Design review of a nanobody against an Actinomycetes SH3 domain-containing protein

The target is an SH3 domain-containing protein from Actinomycetes: MAGSRVSRKVLRTVGMSLAAVGLAAGANLVTATAGSAAAAISCSGWGHSNKDAGEGYSKGTYALKTGPYAACGNVGGGQTYSGTHLYYHCYVINDYGNSWTYARIDGSSAAGWFSDDNLDDGGALAPC

The starting nanobody, numbered sequentially along its chain, is: EVQLVESGGGLVQAGGSLRLSCVASGIDIGNDLLAWYRQPPGNERDWVATIGGGRTVYADSVKGRFTVSRDNAKNTLYLQMNSLEPEDTATYYCWDKAYDIWGQGTLVTVSS

Co-folded model of the target and the binder:
């Protein structure tokens, strides 16, 4: 059916409809897995390991996140700018069907989740 | 309308080979990150392989037996599966990461 992707979907509505603008972020925040509810995003507990020798560059001013959602907190020292170089570890598909890469900023110990939409090459090739 | 359509599945004996195709329509797959996933009966969907960024990566369980490739002129992603084992029995799906779209799947059954 033409519904959402495997991911998403997720079904759907975010518990934080207020983040309608974060809705653009949150629009990818709506979806479908076992146990998913819009209010049930988790910013912790997402497993990761260094499975990918890939690397890429941030498209702009963004931040590494503590979990694979725009609503999660920022990792300290994890701010990027256009051209910031990142080493990729692996990706997840979040409960809204959006893919996020766990990555480390080159020259830094800062590591966290980064939206694949904000990476010049679309992010890691191997899932976590 | 954007679609990915897998084909080439079927019944094969262990040790045999199959080649799966994933034809895209409505988009140009170009240099997209494209992946194969599979869902064994009664189980969750598992990652198989990804091609993109000039590289190809494989799950450990298929490395050395499966080869992913693409033919941009035919707008098609391929999965060559050799030395098939009964554990490879699954519905195989292709995924275009940039568009977050999946095909409907093609069933591969490997008999012992």
């Amino acid at each position: 059916m033409a519904g959402s992707r495997v991911s998403r979907k997720v079904l759907r509505t975010v518990g934080m409809s207020l983040a309608a603008v974060g809705l653009a972020a949150g629009a990818n925040l709506v979806t479908a897995t076992a146990g998913s509810a819009a209010a049930a995003i988790s910013c912790s507990g997402w497993g990761h390991s260094n499975k990918d020798a890939g690397e890429g560059y941030s498209k702009g001013t963004y931040a590494l996140k503590t979990g694979p959602y725009a609503a999660c907190g920022n990792v300290g020292g994890g701010q990027t700018y256009s051209g910031t170089h990142l080493y990729y570890h692996c990706y997840v598909i979040n409960d809204y069907g959006n893919s996020w890469t766990y990555a480390r900023i080159d020259g830094s110990s800062a590591a966290g989740w980064f939206s694949d939409d904000n990476l010049d090459d679309g992010g890691a090739l191997a899932p976590c | 309308e954007v679609q990915l359509v897998e084909s080439g599945g079927g019944l094969v004996q262990a040790g045999g080979s199959l080649r799966l195709s994933c034809v895209a329509s409505g988009i140009d797959i170009g240099n997209d990150l494209l992946a194969w996933y599979r869902q064994p009966p009664g189980n969750e969907r598992d990652w198989v392989a990804t091609i993109g960024g000039g590289r190809t990566v494989y799950a450990d369980s298929v490395k050395g037996r499966f080869t992913v490739s693409r033919d941009n002129a035919k707008n098609t992603l391929y999965l060559q599966m050799n030395s098939l084992e009964p554990e490879d029995t699954a519905t195989y799906y292709c995924w275009d990461k940039a568009y977050d779209i999946w095909g409907q799947g093609t069933l591969v059954t490997v008999s012992s």

All structures and binding changes here are computed, not measured, and each outcome reflects how a structure prediction model scores that variant's interface.

The first mutant, R55→H in the binder's CDR2, is less likely to bind than the starting design, by the model. R55 forms a salt bridge with target D52 and rests against target L125, whereas the histidine variant has no reliable placement on the target. Histidine is shorter and mostly uncharged, so it probably cannot stand in for arginine beside an acidic residue.

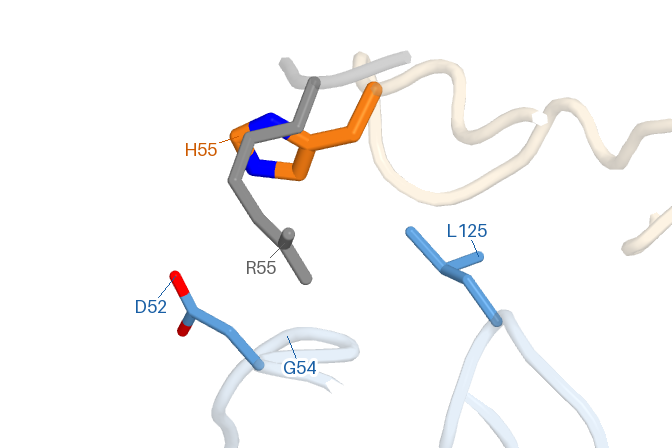
R55→H near target D52, G54 and L125, with the old side chain in gray, the new one in orange and target residues in blue. Here and below, any dashes link polar atoms that lie close in one sampled model; the description keeps to bonds found in a majority of the models.

V57→P, also in CDR2, is expected to hurt badly. Valine lies against L125 and A126 in a target loop, and with proline the model cannot settle on a binding arrangement. Proline restricts the backbone and removes an amide hydrogen, which may distort this stretch of the binder.

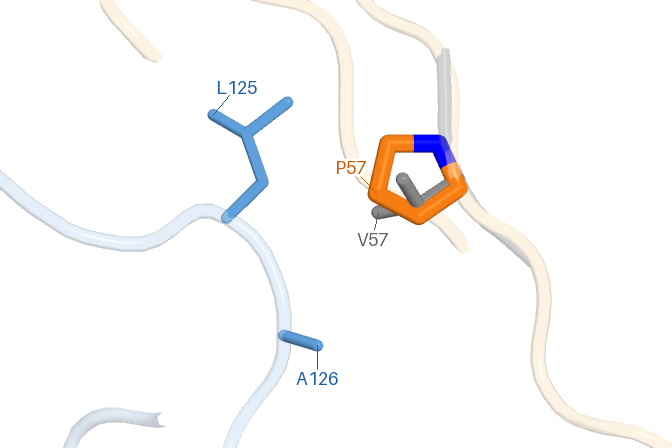
V57→P beside target L125 and A126, with the variant laid onto the earlier design's pose.

The CDR3 mutant K97→H + Y99→D is far inferior by the score. K97 pairs with target D116 and hydrogen-bonds to the backbone of target G122 and A124, while binder Y99 has no consistent partner. The mutant docks only uncertainly. Losing the lysine's charge and reach is a plausible cause, but the added aspartate could contribute too.

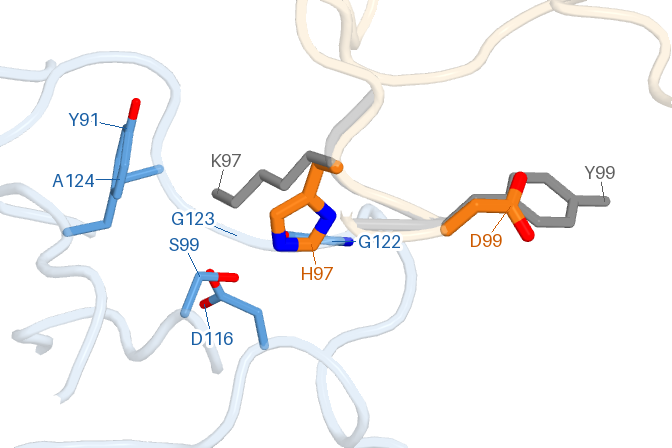
K97→H + Y99→D laid onto the earlier design's pose, with target Y91, S99, D116 and G122 to A124.

L33→F in CDR1 is expected to help, and it becomes the best design so far. Leucine touches target G122, G123 and L125; phenylalanine keeps G122 and L125, and the binder shifts. Binder R55 now reaches target G54, and binder K97 hydrogen-bonds to target S99 while losing its bond to G122. Binder Y37 and W95 both lose target Y91. The broad ring may fit the loop better, though this mix of gains and losses offers no clear explanation.

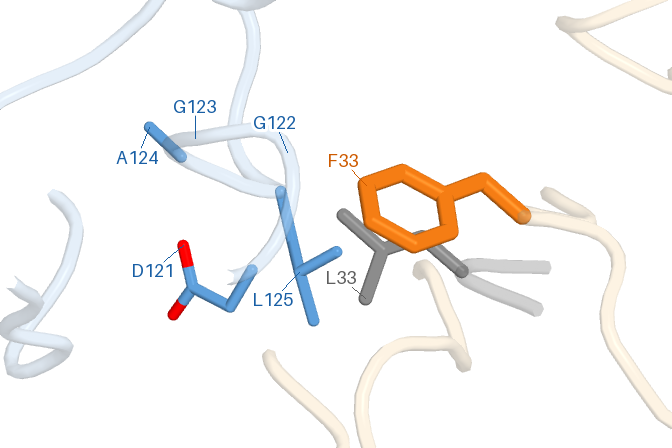
L33→F with the target segment from D121 to L125.

Built on the F33 design, D100→E in CDR3 is inferior by the score. Aspartate forms a salt bridge with target R5. Glutamate instead touches target N98, hydrogen-bonds to the backbone of target S99 and comes close to target D117. The binder moves, regaining contacts with Y91 but losing those from R55 to G54 and K97 to S99. Trading an opposite charge for a like one probably outweighs the gains.

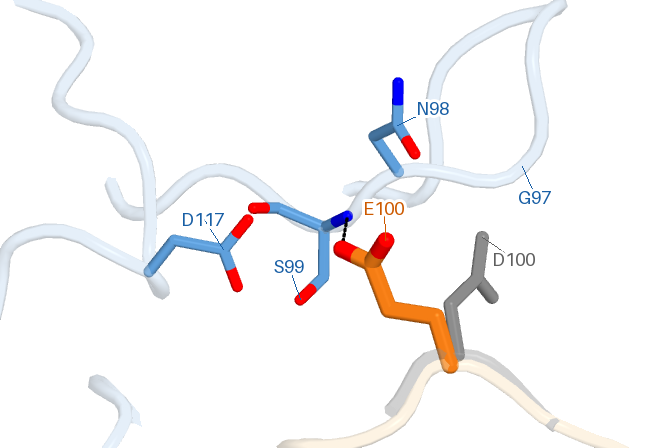
D100→E near target G97, N98, S99 and D117, with the old binder laid onto the new pose.

F33→K + V57→L is much less likely to bind, by the model. Both original residues lie against target L125, with F33 also meeting G122 and V57 meeting A126. No dependable complex emerges for the mutant. A charge beside this nonpolar patch or extra bulk at 57 could be responsible, and the pair does not separate the two.

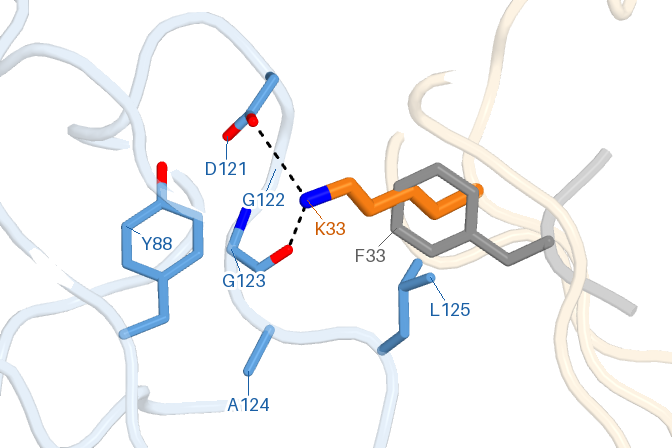
F33→K with target Y88 and the segment from D121 to L125.

By the score, R55→Y falls far below the best design so far. Arginine pairs with target D52 and touches target G54 and L125, but the tyrosine variant's position is uncertain. An aromatic ring offers packing surface without a positive charge, which suggests, as histidine did, that the charge matters here.

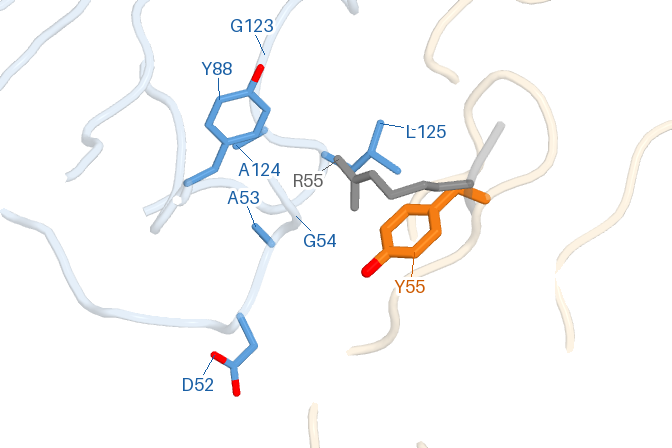
R55→Y among target D52, G54, Y88 and G123 to L125.

The model expects V57→M to hurt severely. Valine's fit against target L125 and A126 gives way to a complex that cannot be placed with confidence. Methionine is also nonpolar, so the likelier issue is shape: it is long and flexible where valine is compact and branched.

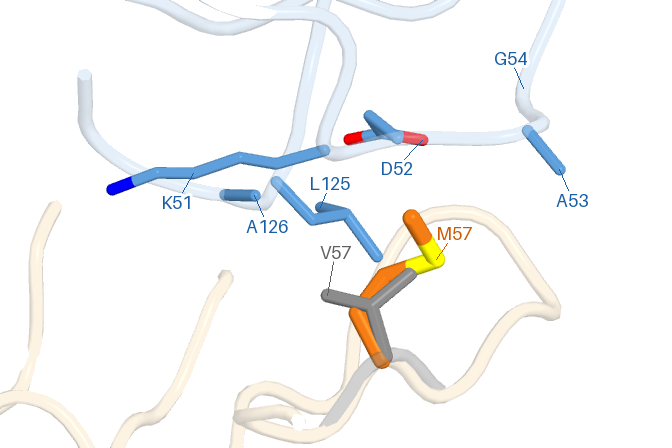
V57→M laid onto the earlier design's pose, near target K51 to G54, L125 and A126.

G52→L in the binder's CDR2 is superior by the score and joins F33 in the best design so far. Glycine only grazes target L125, while leucine packs against it, plausibly filling a gap with nonpolar surface. The binder shifts again, and F33 trades target G122 for Y91. R55 leaves target D52 and G54 for D121, forming a salt bridge and a backbone hydrogen bond. The gain may owe something to this rearrangement as well.

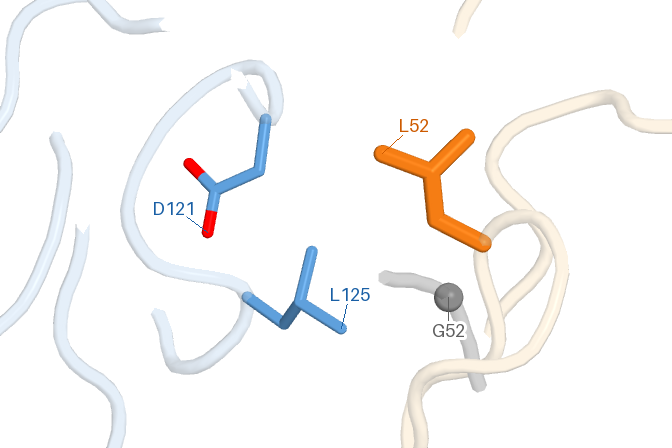
G52→L beside target D121 and L125.

On the design carrying F33 and L52, T50→Y in CDR2 makes binding far less likely, by the model. Threonine both touches target L125 and hydrogen-bonds to its backbone. With tyrosine, no convincing binding mode is found. The large ring probably crowds the site and carries its hydroxyl too far out to make the same bond.

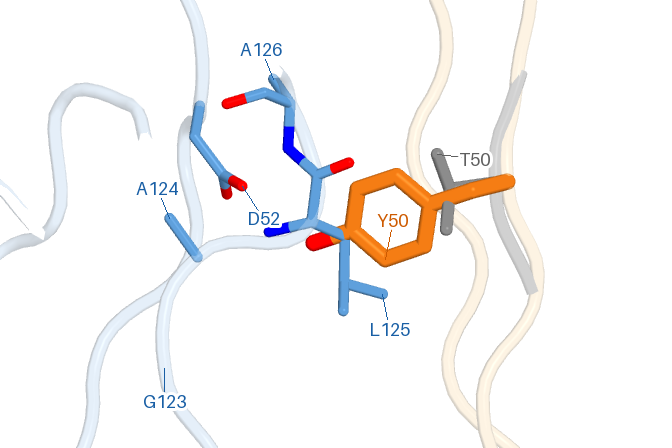
T50→Y laid onto the earlier design's pose, with target D52 and G123 to A126.

K97→V in CDR3 is expected to hurt. In the current arrangement, lysine hydrogen-bonds to target S99. Valine cannot do so and leans on target I93 instead, while the binder moves and its W95 loses I93. The mutant seems to give up a polar bond merely to exchange one nonpolar contact for another.

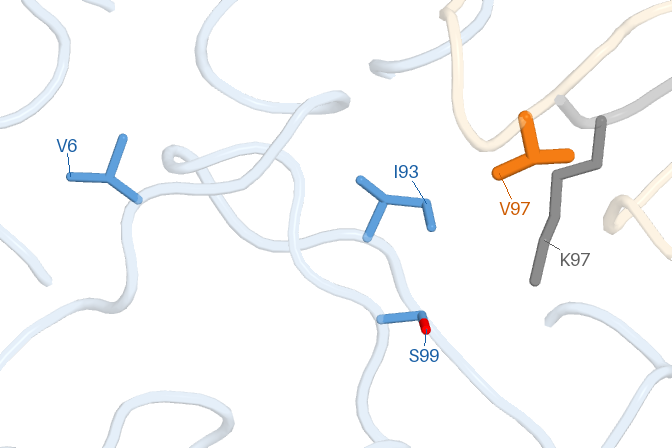
K97→V near target V6, I93 and S99.

The mutant F33→P + V57→G is greatly inferior by the score. F33 lies against target Y91 and L125, and V57 now meets target D52 and L125. Proline keeps no lasting contact, and glycine only brushes L125. In the shifted complex, binder L52 reaches target G122 and K97 reaches Y91, evidently too little to compensate. Both replacements strip packing from L125, so neither can be blamed alone.

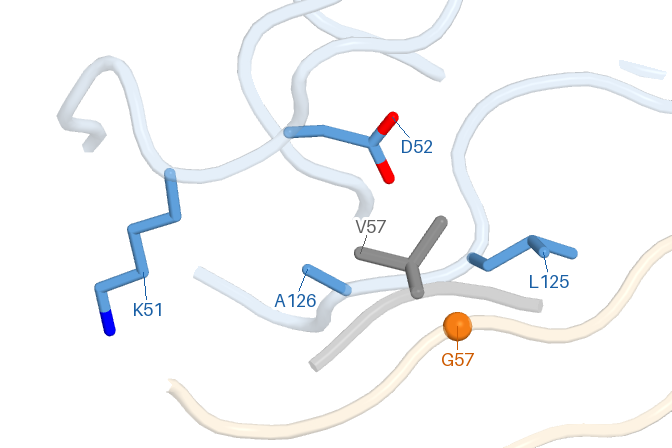
V57→G near target K51, D52, L125 and A126.

With R55→L, the binder is much less likely to bind, by the model. Arginine now forms the salt bridge with target D121, hydrogen-bonds to the backbone of D121 and G123, and rests on D121 and L125. The leucine variant has no well-defined position. Leucine could supply some packing but none of the polar bonds, which again points to arginine's charged tip.

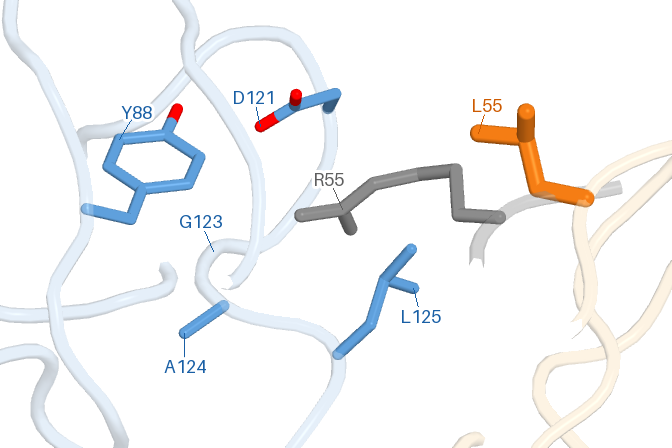
R55→L with target Y88, D121 and G123 to L125.

F33→H + A98→L is about level by the score, so the best design so far stays unchanged. Histidine keeps phenylalanine's packing against target Y91 and L125 and adds a hydrogen bond to Y91. In CDR3, A98 skims target R8, and leucine has no steady partner. Position 33 appears to accept another flat ring, although the two replacements could be offsetting each other.

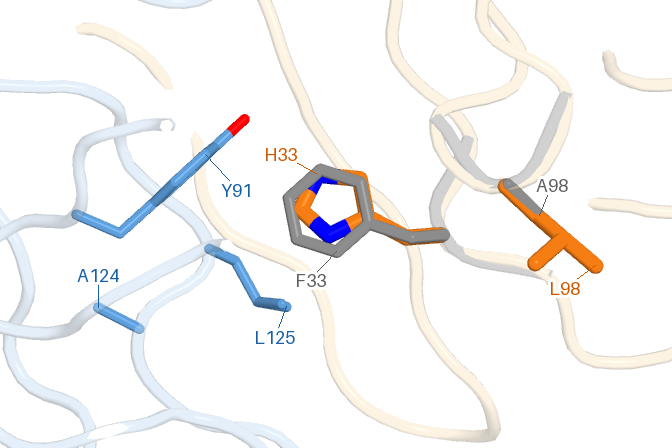
F33→H + A98→L, with target Y91, A124 and L125 drawn and the old binder laid onto the new pose.

W95→S in CDR3 is expected to hurt greatly. Tryptophan sits against target I93, while the small serine makes no stable contact. The binder shifts, and its K97 loses the hydrogen bond to target S99. The large ring may therefore support the shape of CDR3 as well as touching the target.

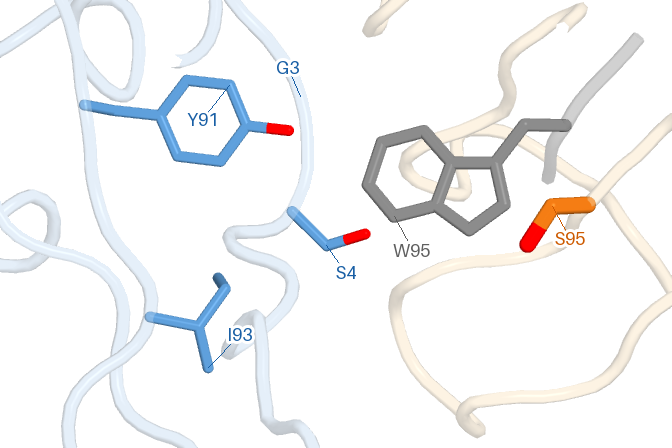
W95→S with target G3, S4, Y91 and I93.

The binder's CDR2 mutant G53→N + G54→D is more likely to bind, by the model, and is carried forward as the best design so far. Neither position holds a steady target contact before or after, although the binder's placement changes. The contacts do not explain the gain. An effect on loop shape is possible, and neither replacement is tested alone.

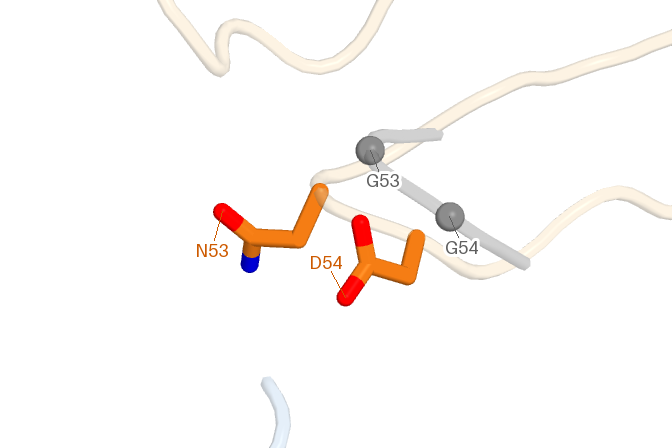
G53→N + G54→D, with no target residue close enough to be drawn.

Added to that design, F33→Y + R55→D is far inferior by the score. F33 packs against target Y91 and L125, and R55 binds the target's D121 and G123 while touching L125. The mutant cannot be docked reliably. Putting a negative charge where arginine faced D121 is a likely cause, consistent with the other replacements at 55, but the tyrosine's own effect is unknown.

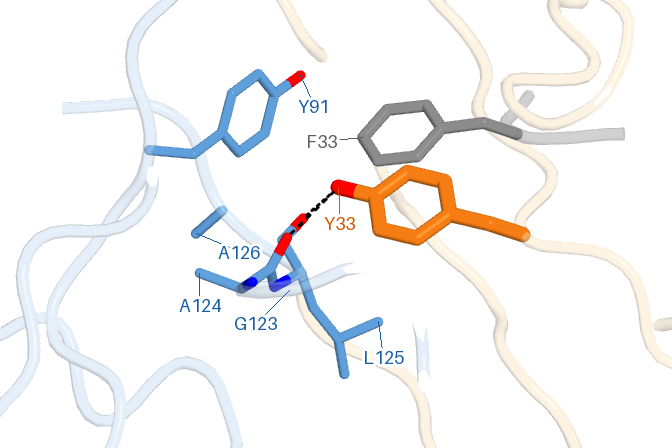
F33→Y with target Y91 and G123 to A126.

The best design overall carries L33→F + G52→L + G53→N + G54→D. It is far more likely to bind than the starting design, by the model, and its interface is predicted with confidence.

Its sequence is: EVQLVESGGGLVQAGGSLRLSCVASGIDIGNDFLAWYRQPPGNERDWVATILNDRTVYADSVKGRFTVSRDNAKNTLYLQMNSLEPEDTATYYCWDKAYDIWGQGTLVTVSS

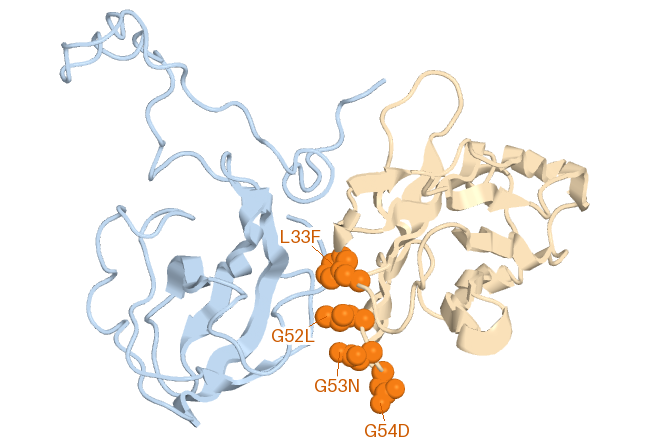
The whole final complex, with the target in pale blue, the binder in pale orange and side chains that differ from the start as orange spheres.

The predictions favor a binder that surrounds target L125 and the loop from D121 to P127. Binder F33, T50, L52, R55 and V57 all touch L125, and framework W47 covers A126 and P127. The preferred side chains are a flat ring at 33 that also reaches target Y91, a small hydrogen-bonding threonine at 50, leucine in place of glycine at 52, and compact valine at 57. Arginine at 55 pairs with a target aspartate, D121 in the final complex, and outperforms every alternative tried. N53 and D54 are favored as a pair, without direct contacts.

In CDR3, the predictions favor K97, which finally lies against target I93 and hydrogen-bonds to target S99. They also favor keeping W95 and D100, although neither is among the final interface contacts. They argue against removing the positive charge at 55 or 97, placing a bulky ring at 50, using proline or methionine at 57, shrinking W95 to serine, and extending an acidic side chain toward target D117.